# Shaping a minibinder for replication factor A protein 3

How can a small protein cover exposed hydrocarbon when charged side chains lie all around it? Burying nonpolar surface is favorable, but stripping water from a charge is costly unless a partner replaces it. That is the problem posed by this site on replication factor A protein 3 from Pucciniomycotina.

The target sequence, which may be one domain of the protein: MERPTPRVNSARLQDHIGKTVRLIGKVISLEGESALLETSDSGQVTVKLSRTSNFADVYVEVIGRVSEDLSITELASINMGDKIDMDLVEKTVELTHRHPDIFPSSE

The starting minibinder, 71 residues long: MIKEFFEDLPEFVKENYGGDFTEPFEFVLNMYEQDGIPITKKDKKEIREVFKEFFGEPPPEDSKLYKILYQ

In silico complex, binder last:
Amino acid sequence: MERPTPRVNSARLQDHIGKTVRLIGKVISLEGESALLETSDSGQVTVKLSRTSNFADVYVEVIGRVSEDLSITELASINMGDKIDMDLVEKTVELTHRHPDIFPSSE
Amino acid sequence: MIKEFFEDLPEFVKENYGGDFTEPFEFVLNMYEQDGIPITKKDKKEIREVFKEFFGEPPPEDSKLYKILYQ
């Protein structure tokens, strides 16, 4: 059974280079092959979009692989609507990493 | 458990949402479900205790949160 895909913020990206992660972000800009997202910890991440990408909402969830330059190569995405409390997202992300006995993917 | 895992989440919700804690807790629990983390009967009991302790009342009976935790 595969381990759950960990949820990350921008501060945790360098710890997951080469791994697949899950991240919710606010779409700042879309430029052809890439998107710039604002993360839950107020960072920014570049997402290298797939050919089937459909970033249609203000907030999206991206599942993708972290590159050495800390960009994310999109494997899948989910439109999350226009109303997300990113402070709530940040609280939840950090809780999953502080409690590995409940969230086995956090390691 | 799950009650200890929340840390200051109930206080955060109280400060930012007042007594309207239904939507933020639905969002948090939905994220856990998407992450494949089961919410056991024991977990539901602990979460109900958090609501009683920090908000003094259950969520509205017609809410999705109530159905998940009290049904």

All structures and binding effects here are computed, not measured. Each mutant is built on and compared with the reference, the best design up to that point.

## 1. What happens when binder Pro24 becomes alanine?

p.Pro24Ala is predicted to be strongly deleterious. In the reference, this helix 2 proline only grazes target Leu88, yet the mutant has no reliable bound pose. So light a contact does not explain the loss; the ring may help set the local backbone shape.

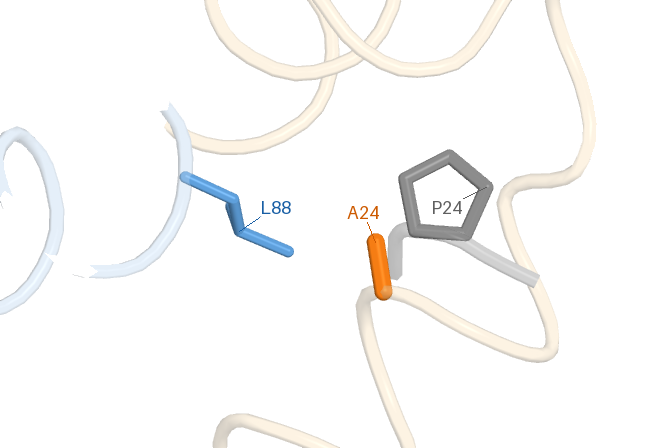
Close-up of p.Pro24Ala near target Leu88, with the old side chain gray, the new one orange and target residues blue. The close-ups each come from a single predicted structure, whose polar contacts are dashed; some don't hold up in repeat predictions, and the text doesn't count them.

## 2. How do leucines fare at binder positions 17 and 26?

With p.Tyr17Leu and p.Glu26Leu, predicted affinity is much lower, and no convincing complex forms. Tyr17 in helix 1 hydrogen-bonds to target Asp85, which a leucine side chain cannot do. Glu26 in helix 2 has no steady target contact, but its replacement could still contribute.

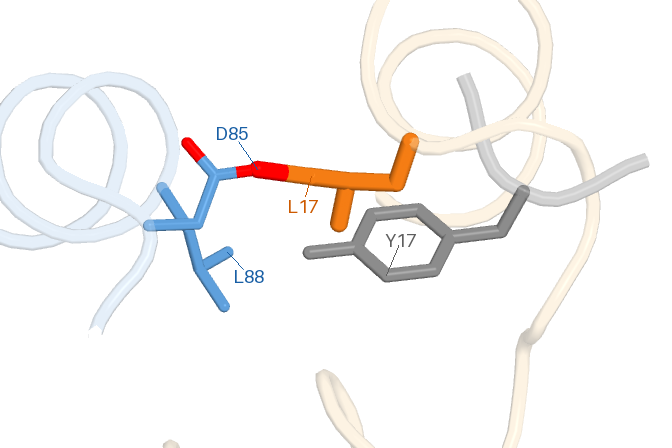
Close-up of p.Tyr17Leu with target Asp85 and Leu88.

## 3. What does methionine do in place of binder Phe27?

The p.Phe27Met mutant is expected to be a far weaker binder. From helix 2, Phe27 rests against target Ile84, Leu88 and Val89, whereas the mutant cannot be placed with confidence. Methionine is also nonpolar, so the ring's breadth and rigidity probably matter.

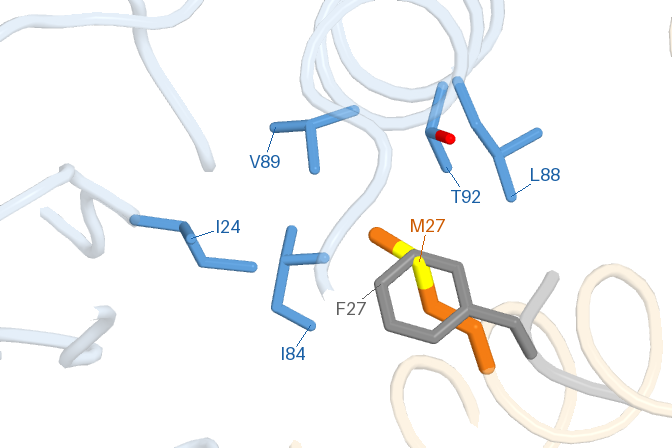
Close-up of p.Phe27Met with target Ile84, Leu88 and Val89.

## 4. What follows from changing binder Glu7 and Phe12?

Together, p.Glu7Trp and p.Phe12Glu are predicted to be highly deleterious, leaving the pose uncertain. In the reference's helix 1, Glu7 touches target Leu95, forms a salt bridge with Arg98 and hydrogen-bonds to His99, while Phe12 covers target Asp87 and Leu88. Losing the charge pair or putting an acid beside Asp87 could each be costly.

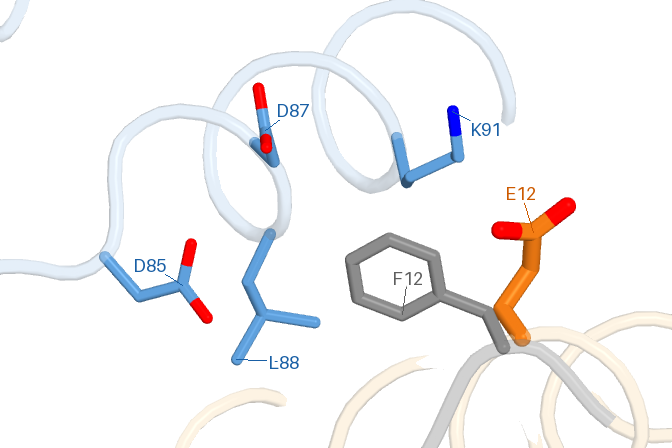
Close-up of p.Phe12Glu with target Asp87, Leu88 and Lys91.

## 5. How does an amide compare with the acid at binder position 35?

Predicted affinity falls sharply with p.Asp35Asn. Asp35 in helix 2 lies against target Arg7 and forms a salt bridge with it; the mutant has no dependable pose. Asparagine is nearly the same size, which points to the negative charge as the missing ingredient.

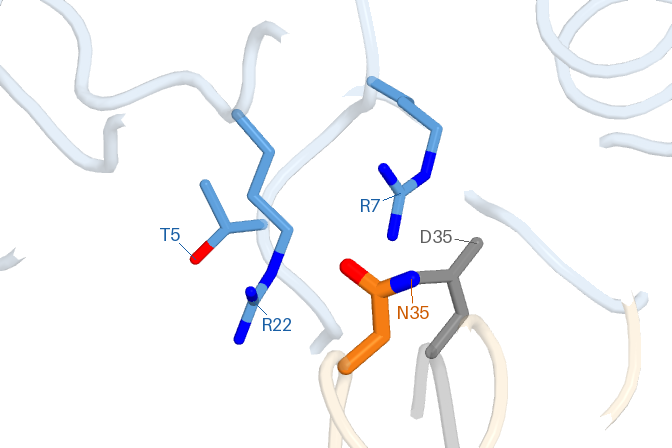
Close-up of p.Asp35Asn with target Arg7 and Arg22.

## 6. What if tyrosine at binder position 37 accompanies that amide?

Combining p.Asp35Asn with p.Ile37Tyr gives a much weaker predicted binder, again without a credible pose. The reference's loop residue Ile37 nestles against target Ile102 and Phe103. Tyrosine does not make up for the missing charge, and since Asn35 alone is so damaging, little can be inferred about position 37.

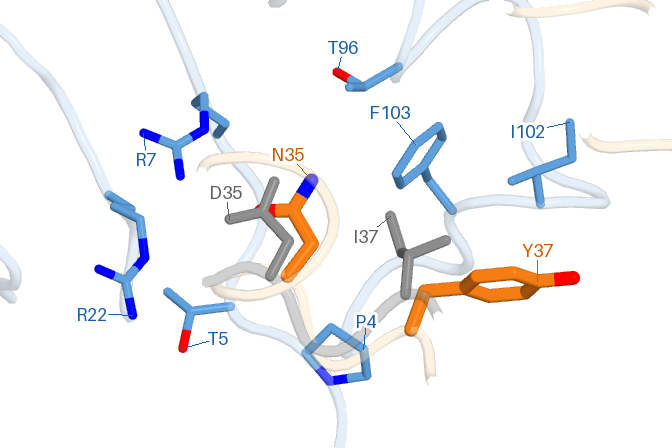
Close-up of p.Asp35Asn and p.Ile37Tyr with target Arg7, Arg22, Ile102 and Phe103.

## 7. What comes of replacing binder Met1 and Met31?

The pair p.Met1Ser and p.Met31Ile is predicted to be beneficial, and this mutant becomes the reference. Met1 only brushes target Ile102, whereas Ser1 makes a backbone hydrogen bond with target Asp101. In helix 2, Ile31 keeps methionine's packing against target Arg7 and Thr92, perhaps with less flexibility to lose.

Elsewhere, binder Asp8 gains a hydrogen bond to target His99, and binder Asp35 reaches target Phe103. Neither mutation can be credited alone.

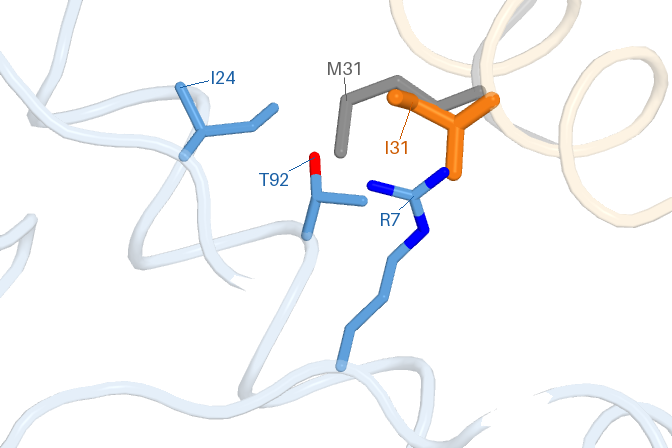
Close-up of p.Met31Ile with target Arg7, Ile24 and Thr92.

## 8. What is the effect of polar residues at binder positions 5 and 32?

A mutant carrying p.Phe5Glu and p.Tyr32Ser is expected to bind far more weakly and has no trustworthy pose. In the reference, Phe5 of helix 1 contacts target Leu95, His99, Ile102 and Phe103, and Tyr32 of helix 2 shares Ile102 and Phe103. Removing both rings probably leaves this greasy patch poorly covered.

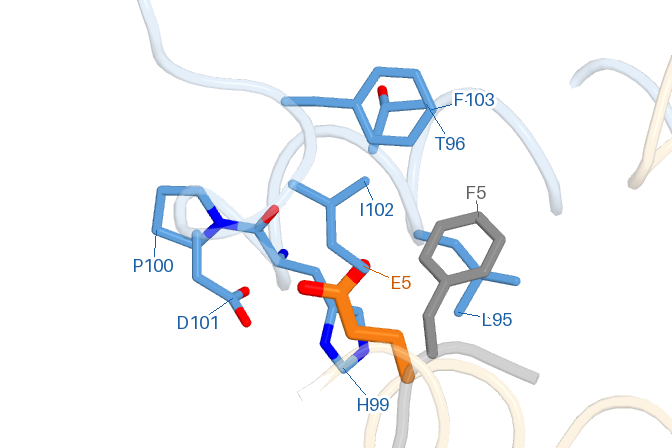
Close-up of p.Phe5Glu, laid onto the reference's pose, with target Leu95, His99, Ile102 and Phe103.

## 9. How do Asn8 and Leu37 behave in the binder?

p.Asp8Asn with p.Ile37Leu is predicted to be severely deleterious. Asn8 in helix 1 still touches target Leu95 but loses aspartate's salt bridge to Arg98 and hydrogen bond to His99. Leu37 keeps isoleucine's contacts with target Ile102 and Phe103.

New packing of binder Tyr17 on target Asp85 and binder Phe27 on target Ile84 does not compensate. The lost charge is the likelier cause, though it is not tested alone.

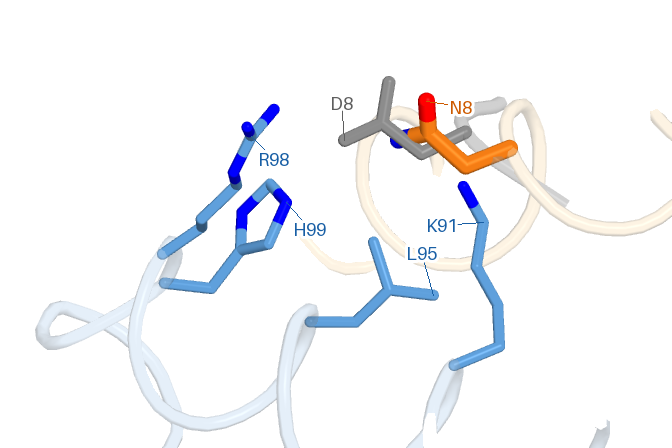
Close-up of p.Asp8Asn with target Leu95, Arg98 and His99.

## 10. What does leucine do at binder position 5?

Predicted affinity is lower with p.Phe5Leu. Leucine retains target Leu95, His99 and Phe103 but no longer reaches Ile102. Other binder contacts also disappear: Asp8 with target His99, Tyr32 with Ile102, and Asp35 with Phe103. The larger ring may seat this whole part of the interface.

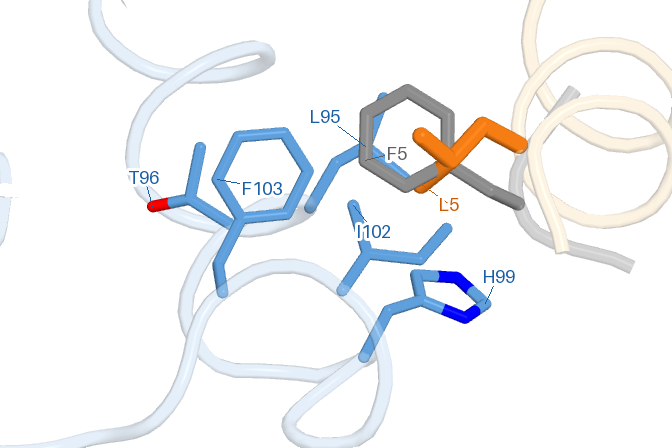
Close-up of p.Phe5Leu with target Leu95, His99, Ile102 and Phe103.

## 11. What about tyrosine at binder position 9 and arginine at 27?

The p.Leu9Tyr and p.Phe27Arg mutant is expected to be a much weaker binder, with no well-defined pose. Leu9 in helix 1 only skims target Leu88, Lys91 and Leu95, while Phe27 lies on Leu88 and Val89. A charge would suit that nonpolar surface poorly, though the bulkier Tyr9 may share the blame.

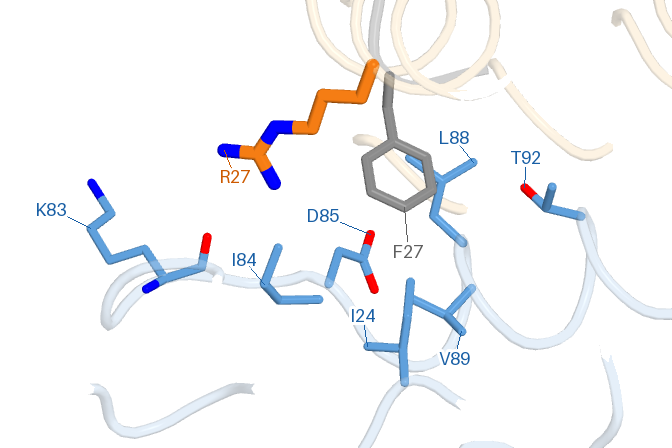
Close-up of p.Phe27Arg, laid onto the reference's pose, with target Ile84, Leu88 and Val89.

## 12. How does the binder respond to Thr12 and Tyr35?

p.Phe12Thr plus p.Asp35Tyr lowers predicted affinity greatly, and the binding mode becomes unclear. In the reference, Phe12 spans target Asp87, Leu88 and Lys91, and Asp35 touches target Pro4 and Phe103 while pairing with Arg7 and Arg22. Threonine offers less surface, and tyrosine, like asparagine, lacks the charge; either could account for the result.

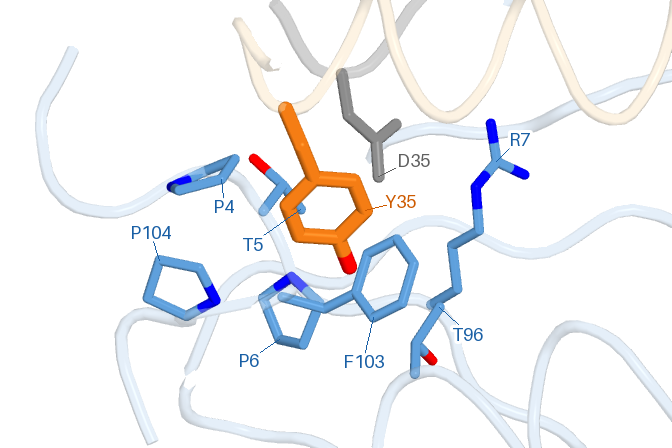
Close-up of p.Asp35Tyr with target Pro4, Arg7 and Phe103.

## 13. What do glutamate at binder position 8 and lysine at 33 bring?

Taken together, p.Asp8Glu and p.Glu33Lys are predicted to be neutral, so the reference stays. Glu8 preserves aspartate's contacts with target Leu95, Arg98 and His99, consistent with a need for an acid here, and binder Leu9 now packs against Leu95. Position 33 in helix 2 has no steady target contact with either charge.

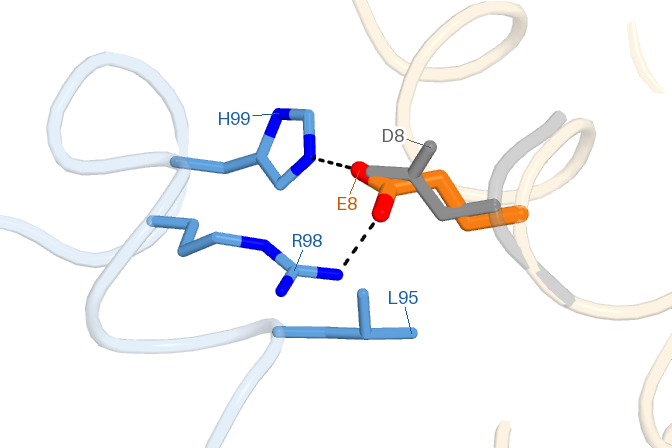
Close-up of p.Asp8Glu with target Leu95, Arg98 and His99.

## 14. What if binder Glu8 is paired with Val2?

With p.Ile2Val and p.Asp8Glu, predicted affinity is higher, and both are carried into the new reference. Glu8 again keeps its partners, and binder Leu9 again settles onto target Leu95. Val2 in helix 1, like isoleucine, scarcely meets target Ile102. The contacts do not explain the difference from the preceding mutant.

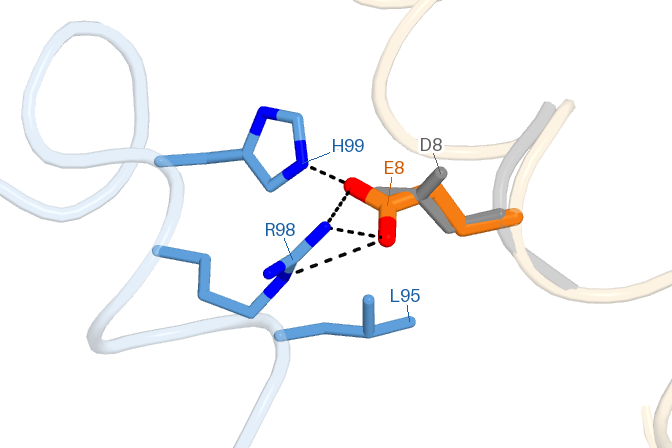
Close-up of p.Asp8Glu in this mutant, with target Leu95, Arg98 and His99.

## 15. What happens when binder Tyr32 loses its hydroxyl?

p.Tyr32Phe is predicted to be beneficial and joins the reference. Both rings pack against target Ile102 and Phe103. A plausible reason is that phenylalanine covers these nonpolar residues without drawing a hydroxyl away from water.

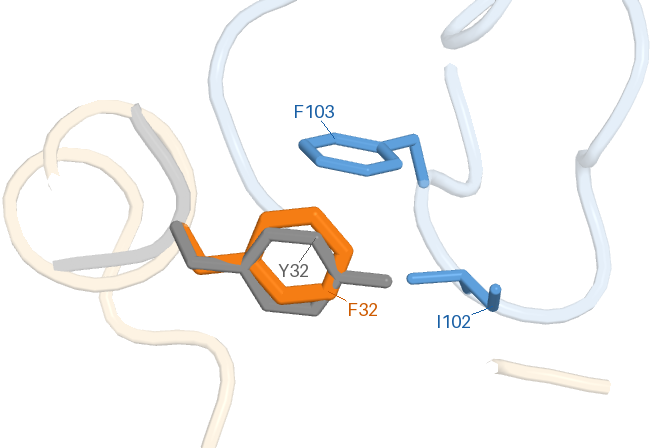
Close-up of p.Tyr32Phe with target Ile102 and Phe103.

## 16. How does isoleucine compare with valine at binder position 2?

The p.Val2Ile mutant is expected to be a stronger binder and becomes the reference. Either residue only grazes target Ile102, so contacts offer no explanation, although isoleucine is generally more at home in a helix. This reversal suggests that Val2 was not the source of the earlier gain, without proving that Glu8 was.

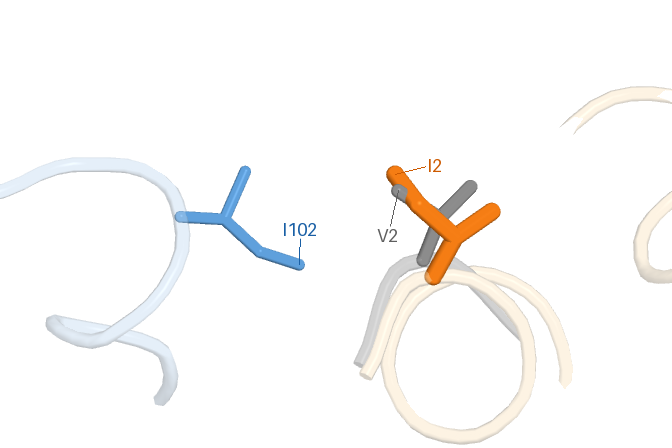
Close-up of p.Val2Ile with target Ile102.

## What does this target want from a binder?

The best design differs from the start by p.Met1Ser, p.Asp8Glu, p.Met31Ile and p.Tyr32Phe. Its predicted affinity is much higher, and its interface is modelled with confidence.

Its sequence: SIKEFFEELPEFVKENYGGDFTEPFEFVLNIFEQDGIPITKKDKKEIREVFKEFFGEPPPEDSKLYKILYQ

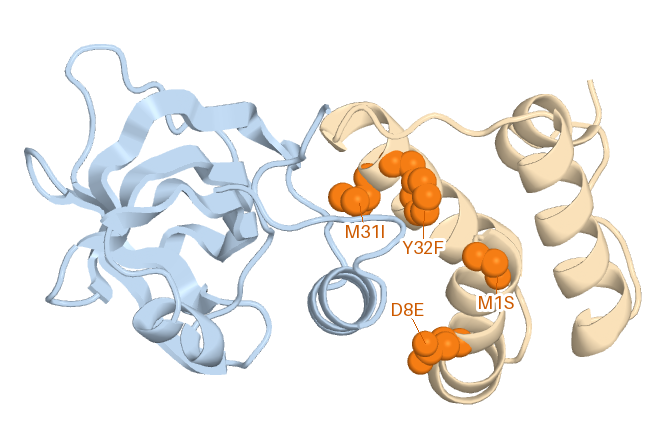
The final complex, with the target pale blue, the binder pale orange and side chains that differ from the start as orange spheres.

The predictions favor a nonpolar core with acids at its edges. Binder Phe5 and Phe32 cover target Ile102 and Phe103, joined by Ile37, while binder Phe27 covers target Leu88 and Val89. Single mutations support phenylalanine at positions 5, 27 and 32. Binder Asp35 pairs with target Arg7 and Arg22, and binder Glu8 with target Arg98 and His99. Pro24 is also favored, despite its modest contact with target Leu88.

The binder's Ser1, Phe12, Tyr17 and Ile31 are worth keeping too, though the evidence comes only from paired mutations. The predictions argue against neutralizing positions 8 or 35, swapping the central rings for aliphatic or polar side chains, and assuming that a lightly contacting residue is free to change.